Researcher: The target is ferrous iron transport protein A: MENLRPLCLIPMGKTGSIKKITGKDIIKRRLMDLGFVEGTAVKAVRKSPTGDPTAYLVKGVLIALRKEEASMVLCVEGGVSNERGFPRGD

The starting nanobody, numbered sequentially along its chain, is: QVQLVESGGGLVQVGGSLRLSCVVSGSLFAFSEGGWYRQAPGKRREMVADISVIGSTRYAGSVKGRFTISRDNAKKTSYLQMNNVKPEDTGVYYCRLEVVGTYWGQGTQVTVSS

The two are predicted to dock like this:
């Protein structure tokens, strides 16, 4: 079974493949506009010295997300995935 | 090169209002968390307000309900609306950006007179 996790729980230096975005529609749209869409790889790069926000690498751009915002992004940890999720079609 | 330039500071009477602006050069603005910090003489710099890339805001308890942070990505500008100011709001106000590193402006003085 896939290891579905909130983005905020992906360890620094590791990558998740976005499966789903939760939360209110306006927040979903804002995240999607920044590149957080299903199938996209996201790397956790660095936490702020105070532990929040965290810099994430998405489609070549570093974007700061707070823990609560990153928690709305559900990922499969590891490699690239298709629409169904990480293991098939790679 | 990223530069942050604050403006809008000055003298304001207790109970009055000021609007601070921070204009940011460079492309990082839209992808960074923004914030306003302040420092009174002899005190540590403290958070006043911050705003995430998707518009979520946070405020220090001492300013909640009186101050409002906002951002305009088209103008690469962060705003701090200060209403019902109090003597304890006196200090130098610094604009901040955060993504991989922290960037600060040079500060703008706010002085609340009784």
């Amino acid at each position: 079974m896939e290891n579905l996790r909130p983005l905020c729980l992906i360890p620094m230096g590791k990558t998740g493949s976005i499966k789903k975005i939760t939360g209110k529609d306006i927040i979903k749209r804002r995240l999607m506009d920044l590149g957080f869409v299903e199938g996209t790889a996201v790397k956790a790069v660095r936490k702020s010295p105070t532990g929040d926000p965290t810099a994430y690498l998405v489609k070549g751009v570093l974007i700061a997300l707070r823990k609560e915002e990153a928690s709305m992004v559900l990922c499969v940890e590891g490699g690239v995935s298709n629409e169904r999720g990480f293991p098939r079609g790679d | 090169q990223v530069q942050l330039v604050e403006s809008g500071g000055g003298l304001v009477q207790v109970g009055g209002s000021l609007r601070l602006s921070c204009v940011v050069s460079g492309s990082l603005f839209a992808f960074s968390e923004g914030g306003w910090y302040r420092q009174a003489p002899g005190k540590r710099r403290e958070m006043v307000a911050d705003i995430s890339v998707i518009g979520s805001t946070r405020y220090a308890g001492s300013v909640k309900g009186r101050f409002t942070i906002s951002r305009d990505n088209a103008k690469k500008t962060s705003y701090l609306q200060m209403n019902n100011v109090k003597p304890e709001d006196t200090g130098v106000y610094y604009c901040r950006l955060e993504v991989v590193g922290t960037y600060w402006g040079q500060g703008t003085q706010v002085t609340v007179s009784s």

Modeller: The structures are computed, so every effect on binding is a prediction rather than a measurement.

Researcher: What do F31W and E33W do in the binder's CDR1?

Modeller: The design ranks far lower. F31 lay against the target's hydrophobic L34, V61 and I63, and E33 formed a salt bridge with its R66. The tryptophans leave no reliable placement, perhaps because of their bulk.

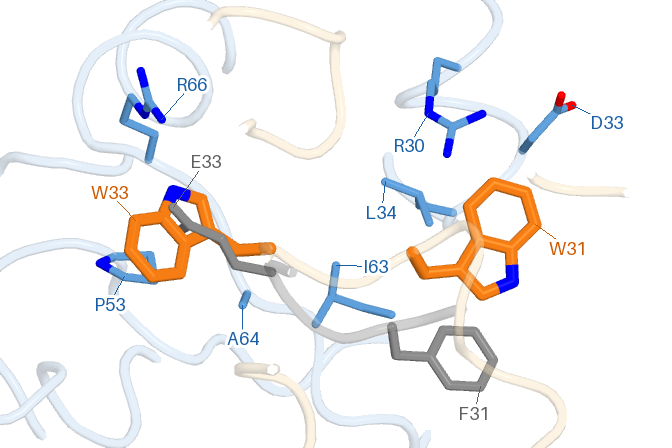
F31W and E33W near target L34, I63 and R66, with old side chains gray, new ones orange and target residues blue. In every panel, a dashed line is a polar contact in that particular model; some don't hold up in repeat predictions, and the text doesn't count them.

Researcher: And T57D with R58D, in CDR2?

Modeller: The modelled interaction gets much weaker. T57 only grazed target R66, while R58 rested against it despite their like charges. Acids might seem better partners, but no dependable pose emerges to explain the loss.

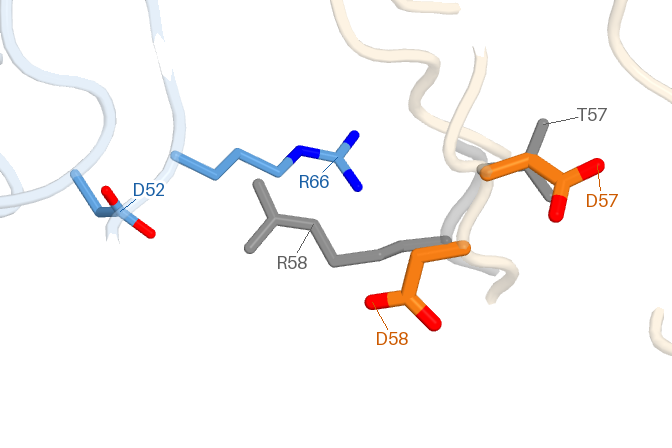
T57D and R58D beside target D52 and R66.

Researcher: How about F31L with R58N?

Modeller: That ranks lower. Leucine keeps the backbone hydrogen bond to target A64 but no longer reaches L34, and asparagine scarcely meets R66. Either loss could outweigh binder V100's new backbone bond to target R46.

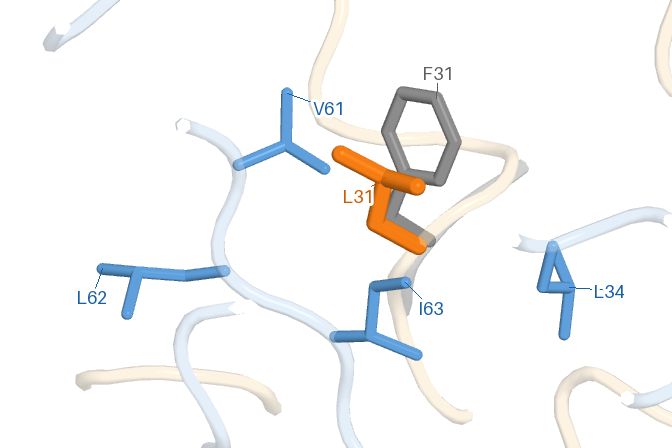
F31L beside target L34, V61 and I63.

Researcher: What about F31Y with S56A?

Modeller: Predicted binding is tighter, making this the best design so far. Tyrosine keeps phenylalanine's contacts, and alanine keeps the bond to target R66, which runs through the backbone and needs no hydroxyl. The unchanged contacts don't explain the gain.

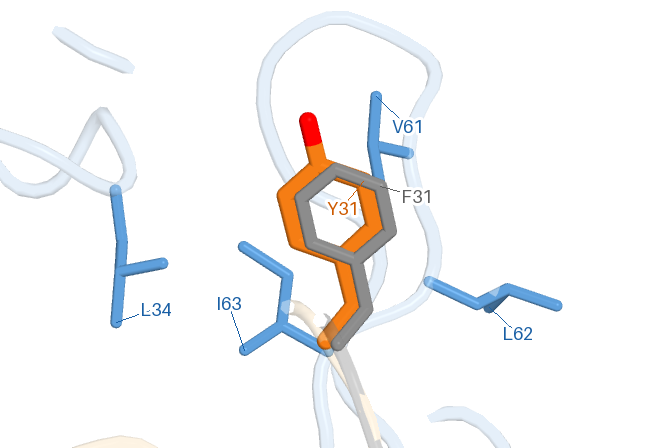
F31Y beside target L34, V61 and I63.

Researcher: From there, S32T and S52R?

Modeller: By the model, binding is much less likely. S32 only brushed target A64, but S52 sat against R66 and hydrogen-bonded to E69. Arginine may be too large there, though the resulting pose is too uncertain to tell.

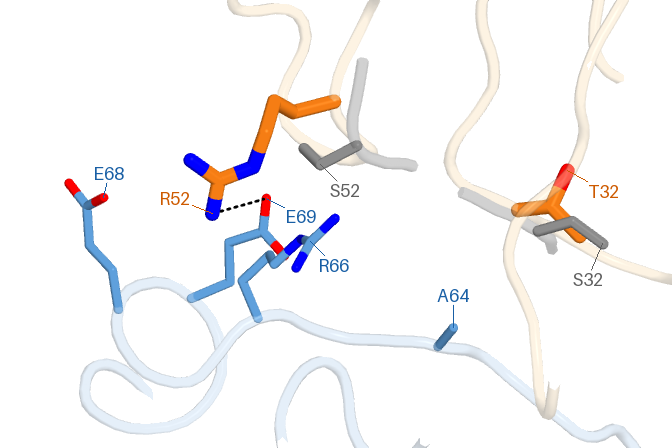
S32T and S52R near target A64, R66 and E69.

Researcher: R58N again, with V99Y in CDR3?

Modeller: It ranks far lower, without a trustworthy pose. R58 had leaned on target R66, and V99 on L62, I63 and A64. Both interactions may be disturbed.

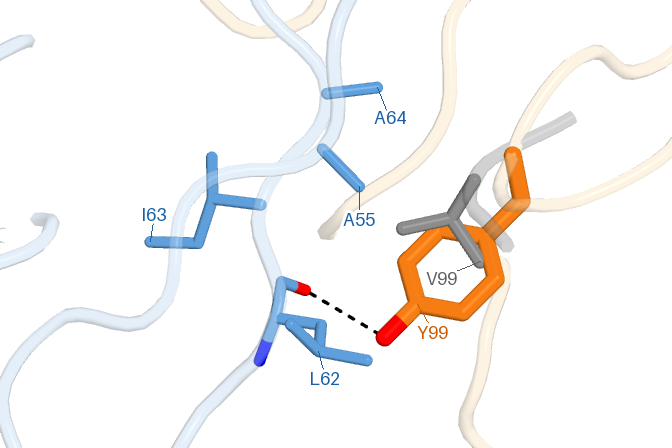
V99Y near target L62, I63 and A64.

Researcher: What happens with S52A and V99T?

Modeller: The modelled interaction weakens. Alanine still touches target R66 but lacks the hydroxyl that bonded to E69. Threonine, valine's polar lookalike, makes only glancing contacts in place of the packing along target L62 to A64.

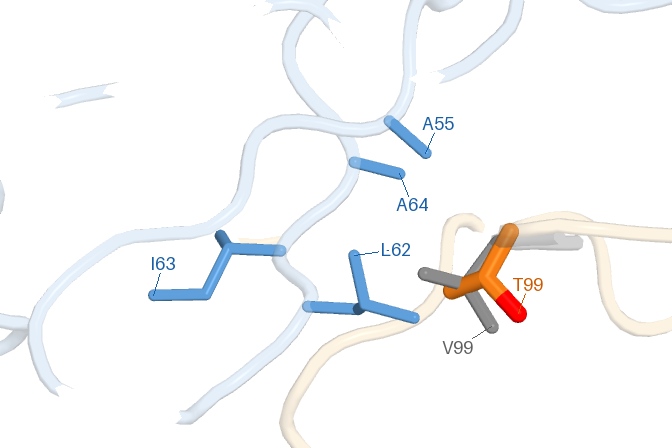
V99T near target A55, L62 and A64.

Researcher: And Y31F with E33P?

Modeller: Predicted binding is much weaker. Phenylalanine misses target L34 here, while proline touches P53 and A64 but gives up the R66 salt bridge. Since the starting design accommodated phenylalanine, proline's rigid backbone is a plausible cause.

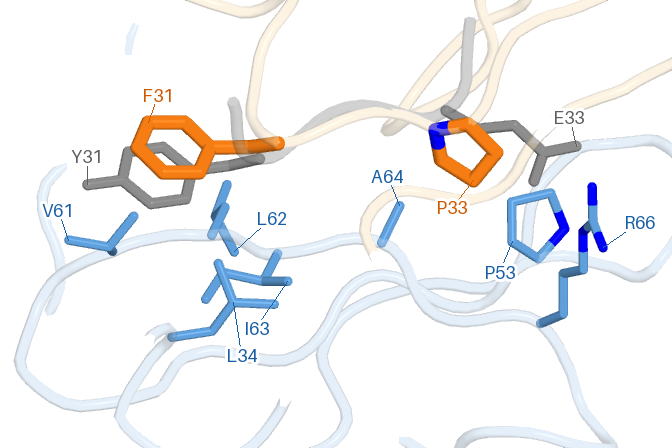
Y31F and E33P near target L34, P53 and R66.

Researcher: What about E33I with G55M?

Modeller: This ranks higher and becomes the best design so far. Isoleucine trades the salt bridge for packing against target R66, retaining P53. Methionine lies against target R30, which glycine hardly reached; arginine's long stem can accept such nonpolar neighbors. Binder V53 also gains contact with target I63, and binder R58 a salt bridge to E68. Credit could belong to either replacement.

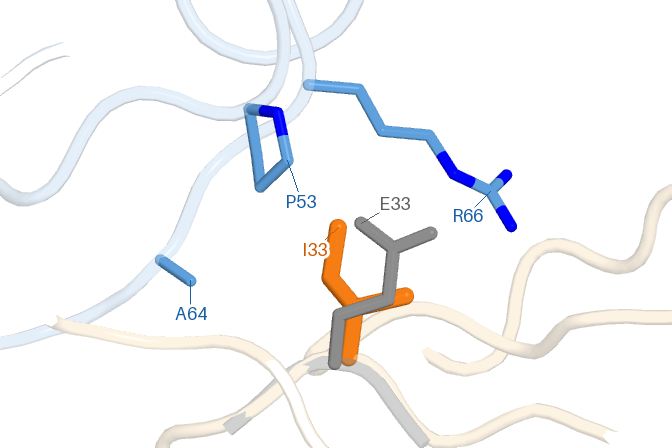
E33I beside target P53, A64 and R66.

Researcher: Building on that, Y31T and S52G?

Modeller: The modelled interaction becomes far weaker. Threonine bonds to the backbone of target L62 but abandons L34 and V61. Glycine loses the E69 hydrogen bond and most contact with R66.

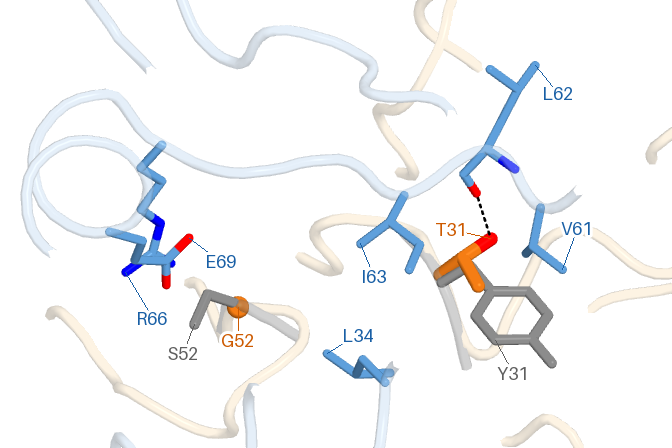
Y31T and S52G near target L34, V61, R66 and E69.

Researcher: How do I33V and S52T fare?

Modeller: They rank far lower. Threonine preserves the bond to target E69, but valine falls short of R66, and the recently gained contacts with I63 and E68 disappear. A hydroxyl at binder position 52 seems insufficient without the surrounding fit.

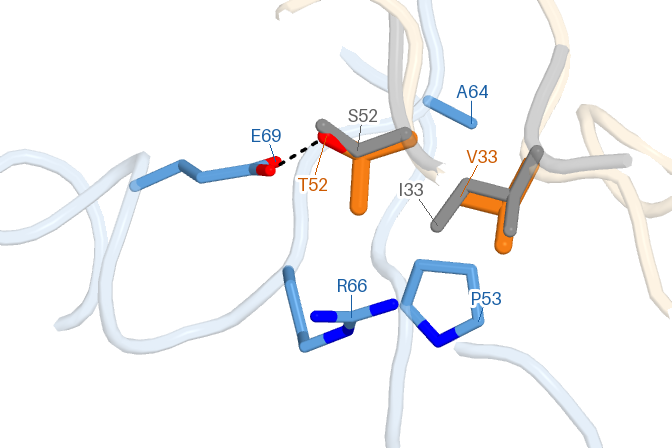
I33V and S52T near target P53, R66 and E69.

Researcher: And R58N with V100I?

Modeller: The model makes this less likely to bind. Asparagine loses the salt bridge to target E68 and nearly leaves R66. Isoleucine rests on target R46, but valine's backbone bond to that residue and its contact with L62 are gone.

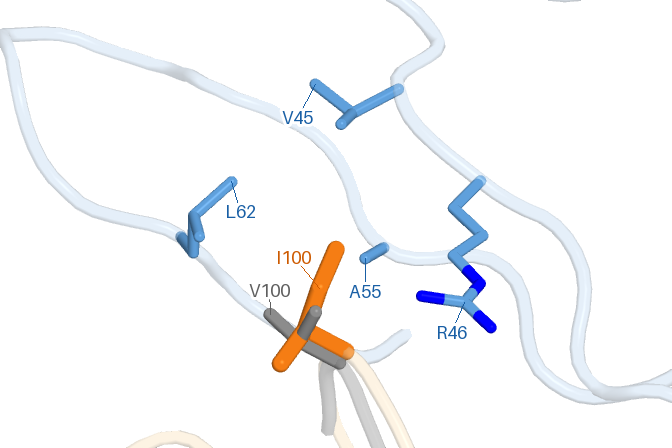
V100I near target R46, A55 and L62.

Researcher: What about I54D with E98W?

Modeller: Predicted binding weakens greatly, and the binder finds no convincing position. I54 nestled among target I27, R30, L31 and E69, where aspartate would probably suit neither the hydrophobic residues nor the acid. Tryptophan might also crowd E98's place beside target P53.

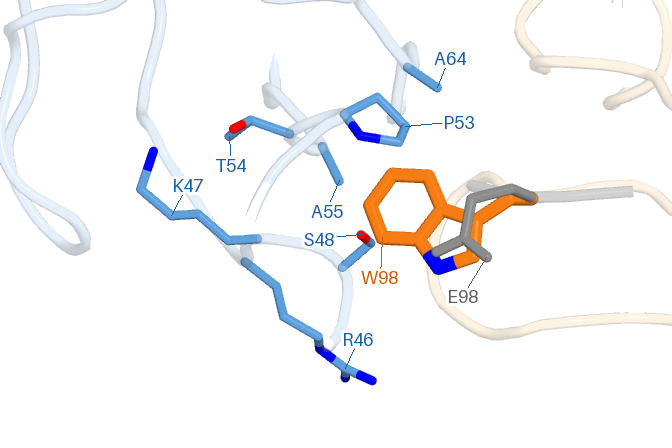
E98W near target S48, P53 and T54.

Researcher: And Y31L with I54A?

Modeller: That design ranks much lower. Leucine again misses target L34. Alanine keeps the backbone bond to R30 and touches L31, but loses the packing against I27, R30 and E69. Both replacements seem to leave hydrophobic surface uncovered.

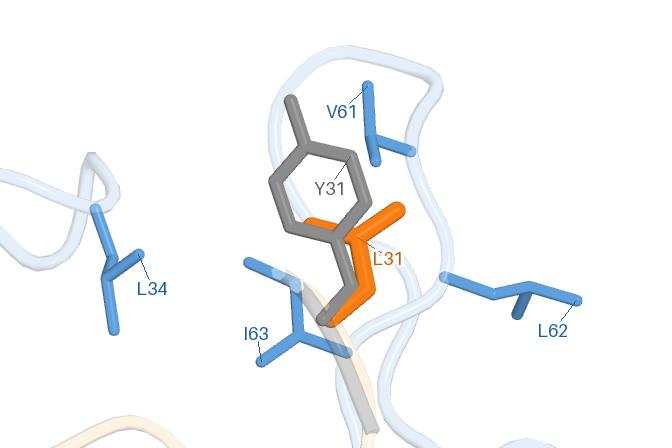
Y31L beside target L34, V61 and I63.

Researcher: What do M55G, V99Y and V100L do together?

Modeller: The modelled interaction gets weaker. Glycine surrenders the packing on target R30. Tyrosine bonds to the L62 backbone but leaves A64, while leucine matches valine's contacts. The links to target I63 and E68 also go.

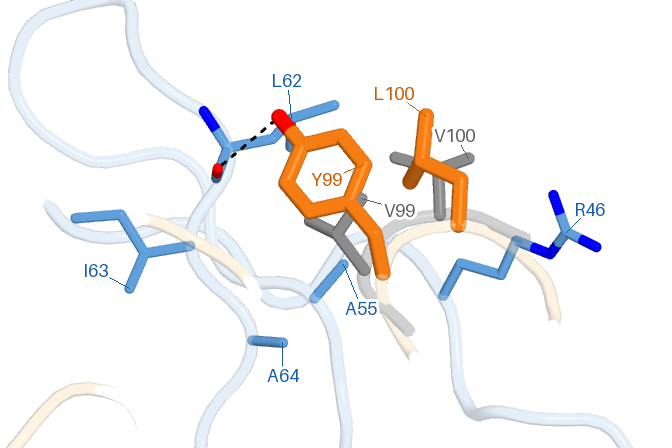
V99Y and V100L near target R46, L62 and A64.

Researcher: How about S32G, V100I and G101P?

Modeller: They are predicted to bind more tightly, giving a new best design so far. Isoleucine leaves target L62, keeps the backbone bond to R46, and spreads across R46, K47, S48, P53, T54 and A55. Glycine and proline make little contact. V100I lacked this reach alongside R58N, so they may help by reshaping the loops.

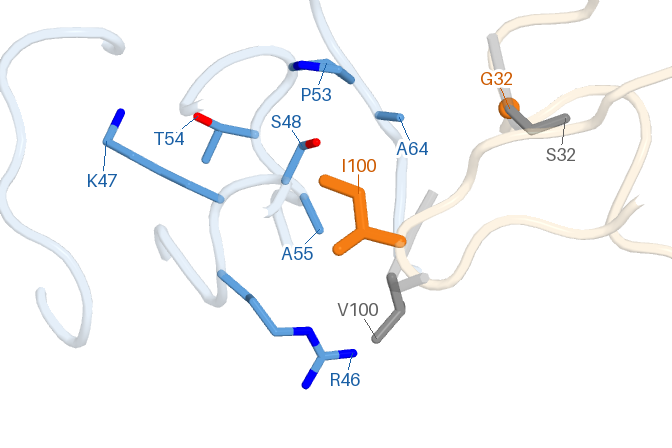
S32G and V100I near target R46, S48, P53 and A64.

Researcher: On that design, Y31V, D50Q and P101S?

Modeller: The result ranks lower. Valine adds a backbone bond to target L62 but loses V61. Glutamine reduces the R66 salt bridge to a hydrogen bond, and serine makes no lasting contact. Binder A56 and I100 also lose their backbone bonds to target R66 and R46, respectively.

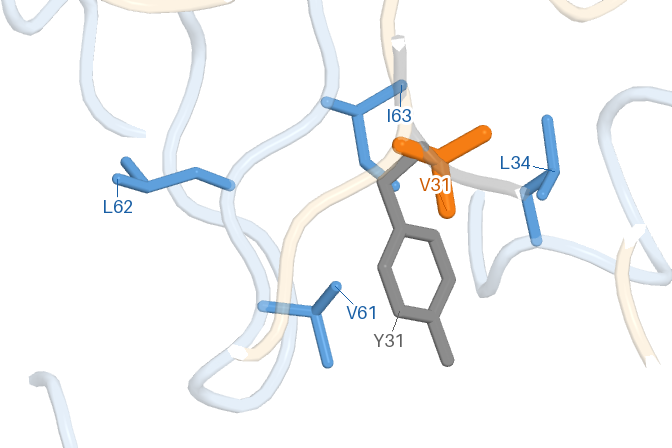
Y31V beside target L34, V61 and L62.

Researcher: And I51V, R58W and I100S?

Modeller: By the model, binding becomes far less likely. Valine and tryptophan make no steady contact where their predecessors touched target R66, and binder S52 and A56 lose hold of it too. Serine bonds to the backbone of target S48 but retains only R46 from isoleucine's broad packing.

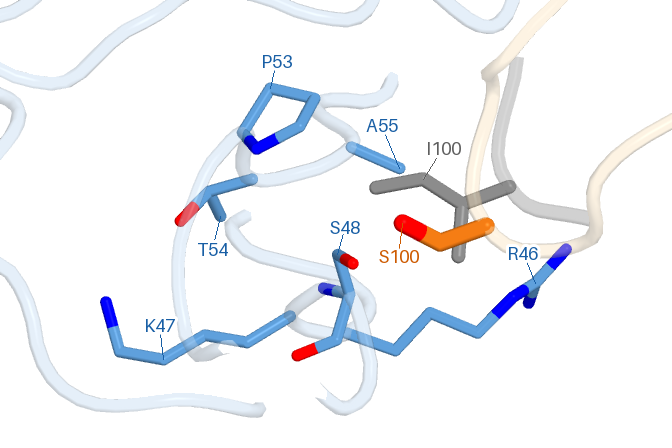
I100S near target R46, S48 and P53.

Researcher: Which design is best overall?

Modeller: The one carrying F31Y, S32G, E33I, G55M, S56A, V100I and G101P, which ranks far above the start and has a confidently modelled interface: QVQLVESGGGLVQVGGSLRLSCVVSGSLFAYGIGGWYRQAPGKRREMVADISVIMATRYAGSVKGRFTISRDNAKKTSYLQMNNVKPEDTGVYYCRLEVIPTYWGQGTQVTVSS

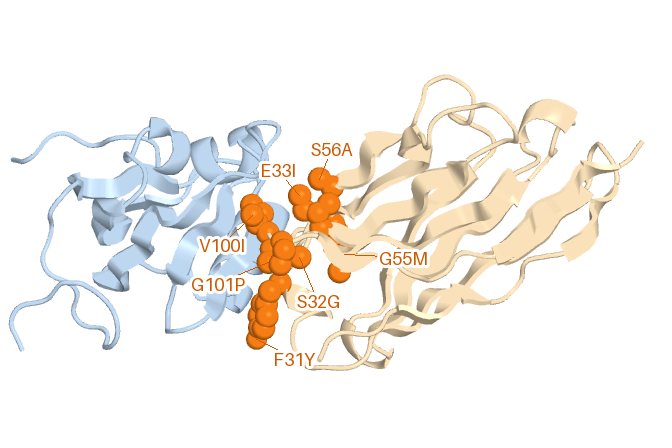
The final complex, with the target pale blue, the binder pale orange and side chains differing from the start as orange spheres.

Researcher: What does this target want from a binder?

Modeller: The predictions favor well-fitted nonpolar side chains. These are an aromatic ring at binder position 31 over target L34, V61 and I63, isoleucine at 54 by target I27 and L31, and methionine at 55 against target R30. They also favor isoleucine at 33 beside target P53, and at 100 across target R46 to S48 and P53 to A55.

The preferred polar anchors are binder D50, whose charge pairs with target R66, and the small S52, whose hydroxyl bonds to target E69. Binder R58 looks worth keeping despite neighboring R66, since every design replacing it ranks lower.

The predictions discourage shrinking the side chains at binder positions 31, 54 and 100, replacing S52, putting acids at 54 or 58, or introducing tryptophan at the positions tried. Because replacements always come in combination, each individual preference remains an inference.